# Sequence variants of a minibinder against a DUF2939 domain-containing protein from Nitrospirota

Target, DUF2939 domain-containing protein: MIAITLGLWAASAFSAAADQPDEKLEKVPPEEYPIYDRVVEAKFLTSQTKLVIIDRLTVGELRPDLPPPTREFFKEFDFFAGKLQPETVTDFLFKTRRRSRLEARFNFGVRYQFVSDGVLEEPMVFLAPVPAGLTRFDPTRIGVLGFSRVGFNAREDQAIVYVGDFRPDGSGAGFLVLLHRVGHEWKITDTEVLWVAREDE

Starting binder, 86 residues: MKRIKYFYPEAKKAEKEVDDGRDIDLEEAVEIADKYFEKNPDVDSLQIEAGNYKYEFYGRIVLGFYRESGDDENFSLIKIIPIPKN

The predicted pose of the binder on its target:
Amino acid sequence: MIAITLGLWAASAFSAAADQPDEKLEKVPPEEYPIYDRVVEAKFLTSQTKLVIIDRLTVGELRPDLPPPTREFFKEFDFFAGKLQPETVTDFLFKTRRRSRLEARFNFGVRYQFVSDGVLEEPMVFLAPVPAGLTRFDPTRIGVLGFSRVGFNAREDQAIVYVGDFRPDGSGAGFLVLLHRVGHEWKITDTEVLWVAREDE
Amino acid sequence: MKRIKYFYPEAKKAEKEVDDGRDIDLEEAVEIADKYFEKNPDVDSLQIEAGNYKYEFYGRIVLGFYRESGDDENFSLIKIIPIPKN
Repeated sequence: MIAITLGLWAASAFSAAADQPDEKLEKVPPEEYPIYDRVVEAKFLTSQTKLVIIDRLTVGELRPDLPPPTREFFKEFDFFAGKLQPETVTDFLFKTRRRSRLEARFNFGVRYQFVSDGVLEEPMVFLAPVPAGLTRFDPTRIGVLGFSRVGFNAREDQAIVYVGDFRPDGSGAGFLVLLHRVGHEWKITDTEVLWVAREDE
Repeated sequence: MKRIKYFYPEAKKAEKEVDDGRDIDLEEAVEIADKYFEKNPDVDSLQIEAGNYKYEFYGRIVLGFYRESGDDENFSLIKIIPIPKN
């Protein structure tokens, strides 16, 4: 069996939640998965996508190598031009203080697999191993995606979530995504780009 | 030796839409962006929407997005592309 290691991004994802052991981590509750599904569907999937790779543990740091977010971070940057409710930020900040464990409850219509500590938990049965000699772009594969917990307001008609796309070639980008509920469905209101990265040449 | 370039949300952003809804490739998008930044040196990032493609420029790093035919709402992130200096 060939284990596929997804690069150096995994180490930076642990800086705020270091030393939290094992399966005692809180599991992400069921109501957050519709948010994740919508984000994957709306921001990442194409007709070519065959596999989405997701980090098993939620992230608490929104920008690599920088401290976790605070209320001051959200006030200073005024994300979403006043549309983001303070109550939603409070819930988001509370939930992101510790890492949580994502479960296999995603339902966005494409196969997905988890990574733990930078290593796929299961073999990639639909795809050949990536050849040594490096393919920088594979349009059938997305990830690794690192999600935060989802913050909600009390009415549960607004949500905010972070998603980082940490690619094997060392490139990546991180986003805050604001959503609103219409009936029983979530729709993206707006997206803020927090960071963009590449390797030096 | 990975390096990370950060973009802060308060940065000055601009938007440009290519008329007629035609698609443009990365090379043309880069030309448009280079001319825009020359004329607007205080702008930190630029979004160019052209047909089914959207290009977001953060200095010399481009996020490339694609919208599937028939999807009028969603641009999916497909590429993160470094652009060489001239």

The structures of the complexes and the binding outcomes described below were all computed from models; none was measured.

## 1. Y to I at position 6, with N to Q at position 74

The mutant carrying both changes was predicted to bind the target far less well than the starting design, which therefore remained the best design so far. In that design, Y6 on the binder's first strand lay against target residues R63, P64, L66 and W195, and its side chain hydrogen-bonded to the backbone of P64. N74, in a loop, touched target A42. The mutant gave no reliable placement on the target, so its new contacts cannot be described. Isoleucine has neither an aromatic ring nor a hydroxyl, which may have contributed, but the pair was not separated.

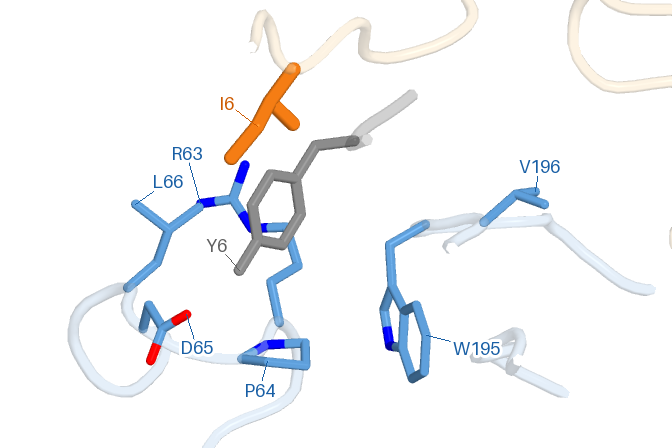
Close-up of Y to I at position 6, laid onto the earlier pose, with the old side chain gray, the new one orange and target residues including R63, P64, L66 and W195 blue. Here and below, any dashes link polar atoms that lie close in one sampled model; the text goes by what most predictions agree on, which may be fewer bonds.

## 2. S to A at position 76

Predicted scoring of this single change placed it far below the best design so far, still the starting one. S76 sits on the binder's last strand, where it touched target F44 and its side chain hydrogen-bonded to the backbone of L45. The mutant's pose could not be trusted. Alanine cannot make that hydrogen bond, which may have mattered, though losing one bond hardly accounts for so large a predicted drop.

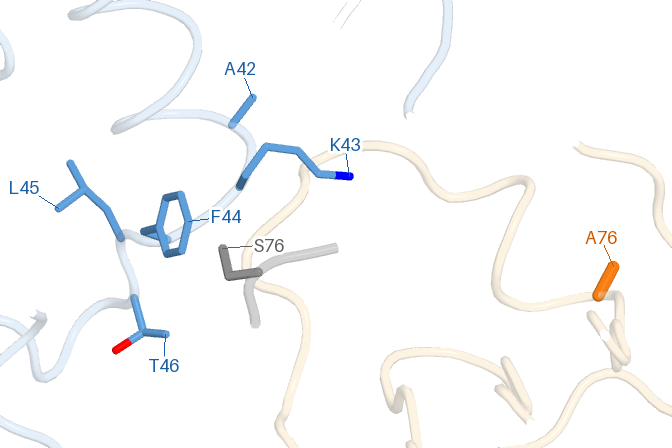
Close-up of S to A at position 76, laid onto the earlier pose, with target residues A42, K43, F44, L45 and T46.

## 3. Y to W at position 6, with E to Y at position 73

When these changes were introduced together into the starting design, predicted binding declined plainly, and the starting design was kept. Y6 had covered target R63, P64, L66 and W195 and bonded to the backbone of P64, while loop residue E73 had only grazed target R38 and K187. No dependable pose emerged for the mutant. Tryptophan keeps an aromatic ring but is bulkier and lacks the tyrosine hydroxyl, so it may have suited this patch less well. The change at position 73 could also have played a part.

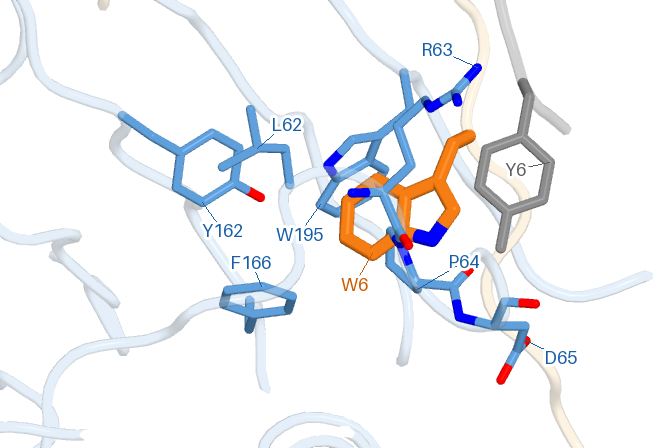
Close-up of Y to W at position 6, laid onto the earlier pose, with target residues including R63, P64 and W195.

## 4. Y to K at position 6, with E to N at position 68

Introducing this pair was predicted to lower binding to the target by a large margin, leaving the starting design in place. Besides the Y6 contacts with R63, P64, L66 and W195, the pair altered E68, a binder loop residue that touched target T46 and S47 and hydrogen-bonded to S47, including its backbone. The mutant's position on the target was left uncertain. Lysine at position 6 would bring a positive charge near target R63, a plausible source of repulsion, but the effects of the two changes cannot be divided.

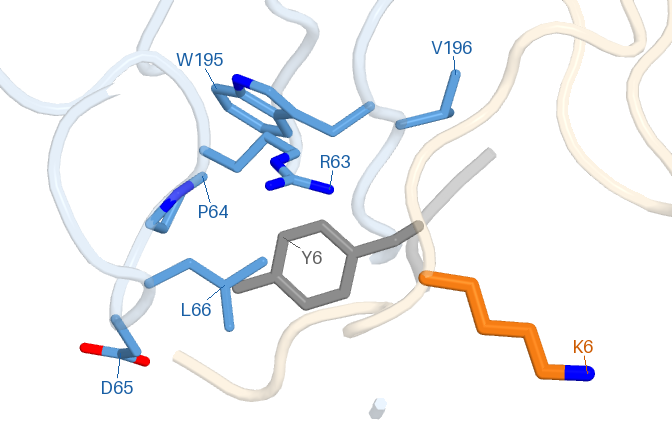
Close-up of Y to K at position 6, with target residues including R63, P64, L66 and W195.

## 5. L to A at position 77

Engagement of the target by this mutant was predicted to wane severely, so the starting design stayed the best so far. L77, on the binder's last strand, placed its side chain against target F44 and F175, while its backbone hydrogen-bonded with the backbone of K43. The modelled mutant had no pose worth interpreting. Alanine is nonpolar but much smaller, and probably offered too little surface to the two target phenylalanines.

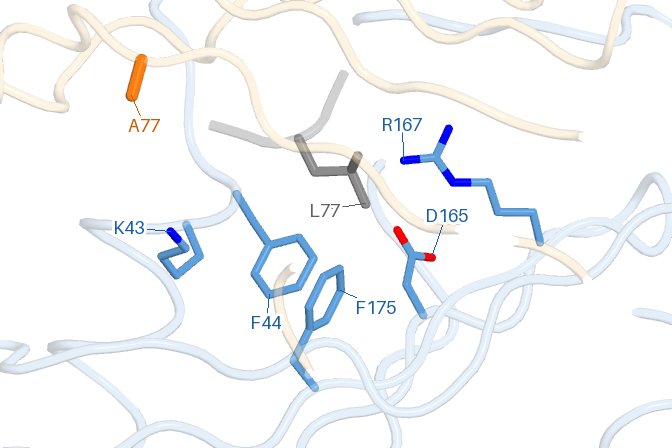
Close-up of L to A at position 77, laid onto the earlier pose, with target residues including K43, F44 and F175.

## 6. E to D at position 56, with I to L at position 61

The double mutant was predicted to fall far short of the best design so far, and the starting design was retained. I61, on the fifth strand, had lain against target V196, A197 and R198; E56, on the strand before it, had come only marginally near target V193. The mutant could not be placed with confidence. Both changes are conservative, and the earlier contacts do not explain so large a loss or show which change caused it.

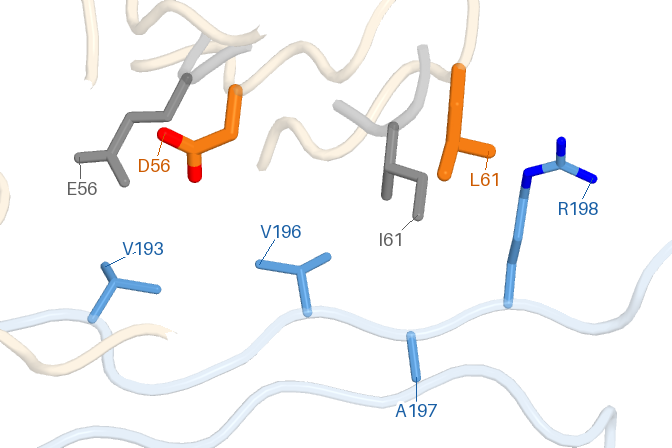
Close-up of I to L at position 61 and E to D at position 56, laid onto the earlier pose, with target residues V193, V196, A197 and R198.

## 7. L to I at position 63

In predicted scoring, this change ranked far below the starting design, which was carried forward again. L63 had filled a nonpolar area formed by target A173, F175 and V196. No trustworthy pose was obtained for the mutant. Isoleucine is as greasy as leucine and equal in size, differing only in branching, so the large predicted loss hints at a sensitive fit that the contacts themselves do not establish.

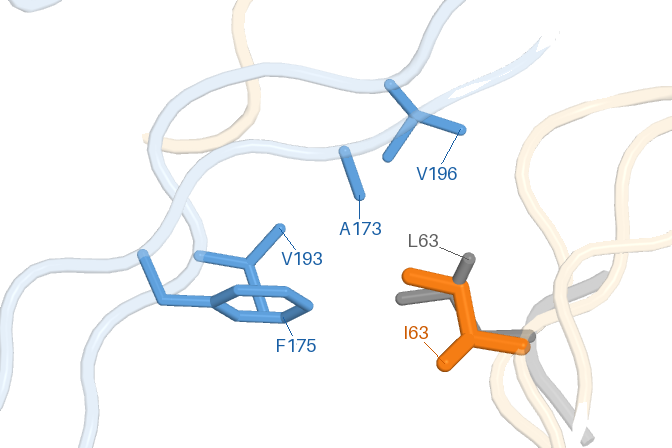
Close-up of L to I at position 63, with target residues A173, F175, V193 and V196.

## 8. I to W at position 4, with E to D at position 73

When both changes were introduced into the starting design, predicted binding held about steady, and the starting design was not replaced. I4 had touched target P64 and W195. W4 kept both, reached A197 and formed a hydrogen bond with D65. At position 73, the slight approach to target R38 and K187 disappeared. The larger aromatic side chain was evidently tolerated in the model, but its extra contacts brought no clear predicted gain.

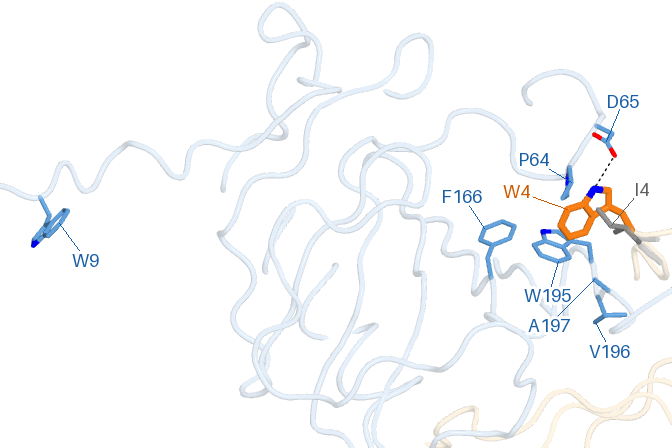
Close-up of I to W at position 4, with target residues including P64, D65, W195 and A197.

## 9. I to L at position 80

Introducing this change was predicted to lower binding plainly, so the starting design remained the best so far. I80 had touched target R167, S171 and G172; L80 kept R167 and G172 but lost S171. Changes also appeared on the first strand: the backbone of K5 paired with target R198 instead of V196, and Y6 lost its contact with R63. The side chains are equal in size, so shape may matter here, although the cause of the wider rearrangement is unclear.

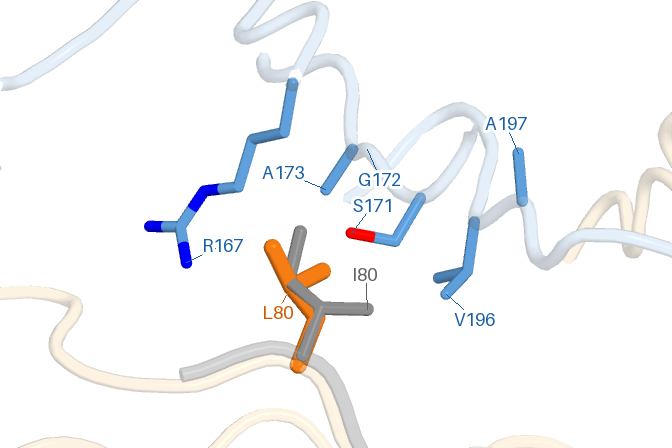
Close-up of I to L at position 80, with target residues including R167, S171 and G172.

## 10. K to E at position 5, with E to R at position 10

Engagement of the target by this mutant was predicted to persist almost unchanged, and the starting design was kept. K5 had bonded to target V196 through its backbone, and E5 did the same. E10 had touched target F77; R10 made only light contact around E76, F77 and D78. Because the bond at position 5 belongs to the backbone, reversing the side chain's charge could plausibly leave it intact.

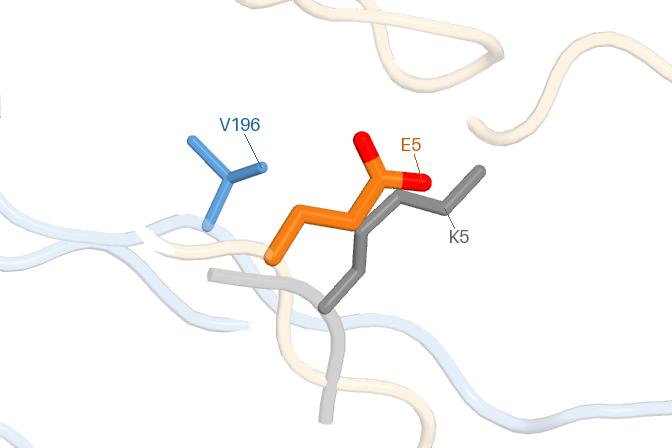
Close-up of K to E at position 5, with target residue V196.

## 11. I to K at position 61

The mutant's predicted binding was far weaker than that of the starting design, which went forward unaltered. I61 had rested on target V196, A197 and R198. With lysine there, the model offered no pose that could be relied on. A charged side chain is poorly suited to the nonpolar V196 and A197, and its positive charge would probably be unwelcome near R198.

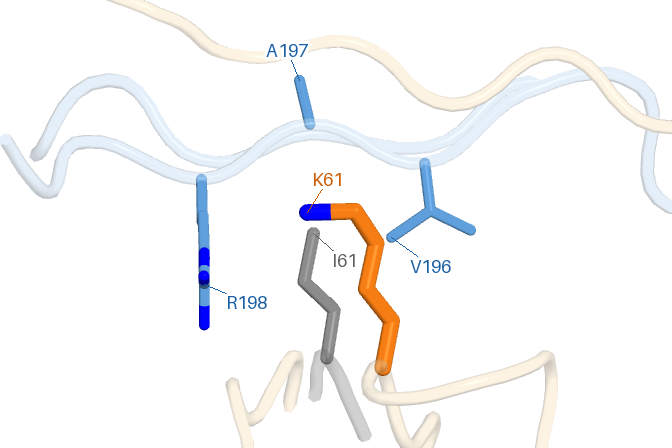
Close-up of I to K at position 61, with target residues V196, A197 and R198.

## 12. K to R at position 5, with L to I at position 77

Predicted scoring placed this pair plainly below the best design so far, again the starting one. R5 kept the backbone bond with target V196. I77 kept both the backbone bond with K43 and the contacts with F44 and F175. Elsewhere, I80 gained a contact with target A173, while the backbone hydrogen bond from I78 to R167 was lost. That loss may have contributed, but the contacts at the changed positions do not explain the decline.

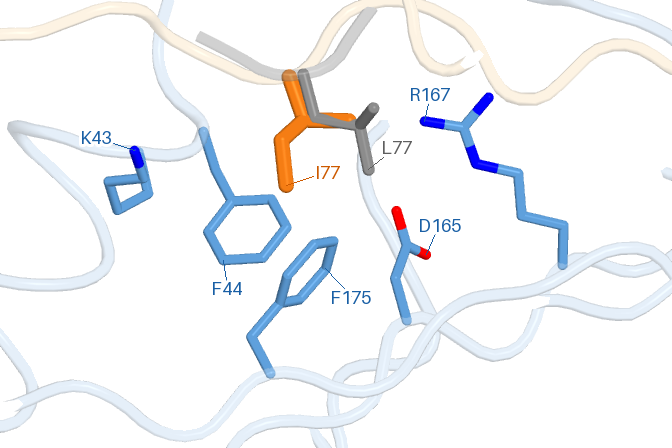
Close-up of L to I at position 77, with target residues including K43, F44 and F175.

## 13. R to W at position 3, with E to K at position 68

When this pair was introduced, predicted binding declined sharply, and the starting design was retained. R3 had formed a salt bridge with target D200, while E68 had touched T46 and S47 and hydrogen-bonded to S47. The mutant had no well-defined pose. Tryptophan cannot supply the positive charge that faced D200, a likely handicap, but the charge reversal at position 68 may also have contributed.

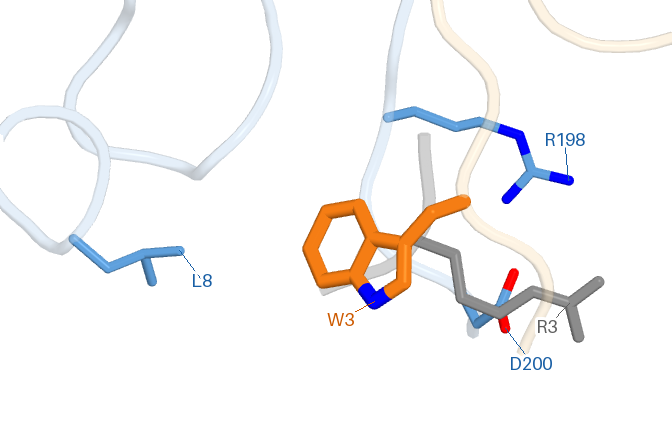
Close-up of R to W at position 3, laid onto the earlier pose, with target residues L8, R198 and D200.

## 14. K to N at position 13

Introducing this change was predicted to lower binding greatly, so the starting design stayed in place. K13, on the binder's second strand, had formed a salt bridge with target E192. The mutant yielded no pose firm enough to read. Asparagine is polar but uncharged, so losing the attraction to E192 is a reasonable explanation.

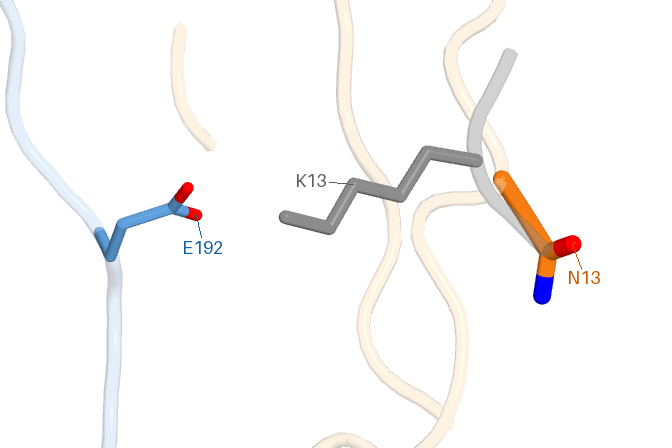
Close-up of K to N at position 13, with target residue E192.

## 15. R to I at position 3, with E to R at position 68

Engagement of the target was predicted to wane markedly in this mutant, and the starting design was still the best so far. The contacts at stake were the salt bridge from R3 to target D200 and those from E68 to T46 and S47. Again, no convincing placement resulted. Isoleucine has no charge to offer D200, which may have hurt, though the change at position 68 leaves the cause unresolved.

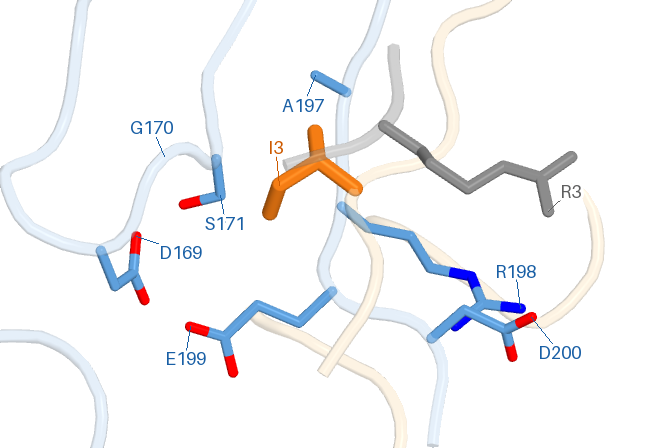
Close-up of R to I at position 3, with target residues including R198, E199 and D200.

## 16. S to A at position 76, with I to V at position 78

This double mutant was predicted to outperform the starting design by a wide margin and became the best design so far. A76 kept its contact with target F44 but lost the side-chain bond to the backbone of L45. V78 retained its backbone bond to R167. On the first strand, the backbone of R3 now paired with D200 and that of K5 with R198, though K5 also brought its positive charge close to R198. The contacts do not explain the size of the gain. S to A alone had fared far worse, so the benefit cannot be credited to that change by itself, and I to V was not tested separately.

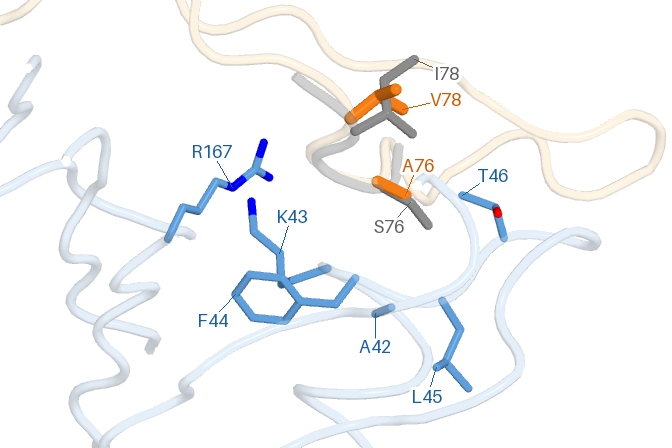
Close-up of S to A at position 76 and I to V at position 78, with target residues including F44, L45 and R167.

## 17. F to R at position 7

Built on the design with A76 and V78, this mutant was predicted to bind plainly better and became the new best. F7 had paired with target V196 through its backbone. In a shifted pose, R7 paired with L194 instead, touched F77, F79 and L194, and formed a salt bridge with E192. R3 also gained a salt bridge with D200, and the closeness of K5 to R198 was relieved. Arginine's positive charge opposite E192 probably helped.

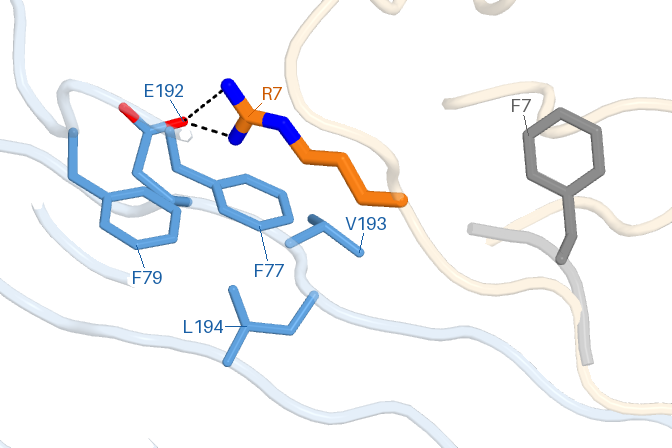
Close-up of F to R at position 7, with the old binder laid onto the new pose and target residues F77, F79, E192, V193 and L194.

## Final design

The overall best design carried R7, A76 and V78 and was predicted to bind far better than the starting design.

Final binder: MKRIKYRYPEAKKAEKEVDDGRDIDLEEAVEIADKYFEKNPDVDSLQIEAGNYKYEFYGRIVLGFYRESGDDENFALVKIIPIPKN

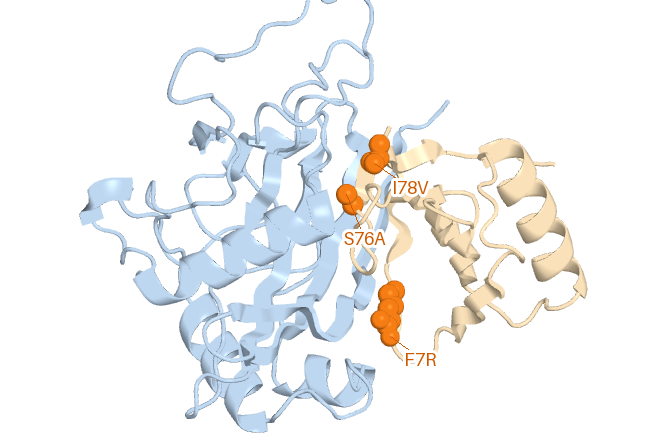
The whole final complex, with the target pale blue, the binder pale orange and the side chains that differ from the starting design shown as orange spheres.

## What this target wants from a binder

The predictions favor nonpolar side chains at binder positions 61, 63 and 77, facing target V196, A173, F175 and F44. Lysine at 61 and alanine at 77 did badly, and even isoleucine at 63 was costly. At 80, isoleucine was preferred to leucine.

Positive charge appears useful opposite the target's acids: arginine at 7 faces E192, and arginine at 3 faces D200. Losing K13 was costly in the starting design, although R7 meets E192 in the final one. The evidence at position 3 is less certain, because both replacements came with changes at 68. Glutamate at 68 is likewise best kept, with the same doubt.

Tyrosine at 6 looks well matched to R63, P64, L66 and W195; every replacement fared worse, but always alongside another change. Positions 4 and 5 seem more forgiving, as tryptophan and glutamate were tolerated there in paired changes.

Alanine at 76 is favored only in the company of valine at 78. The predictions advise against uncharged replacements opposite E192, charged ones among the nonpolar contacts, and the assumption that a conservative swap is harmless.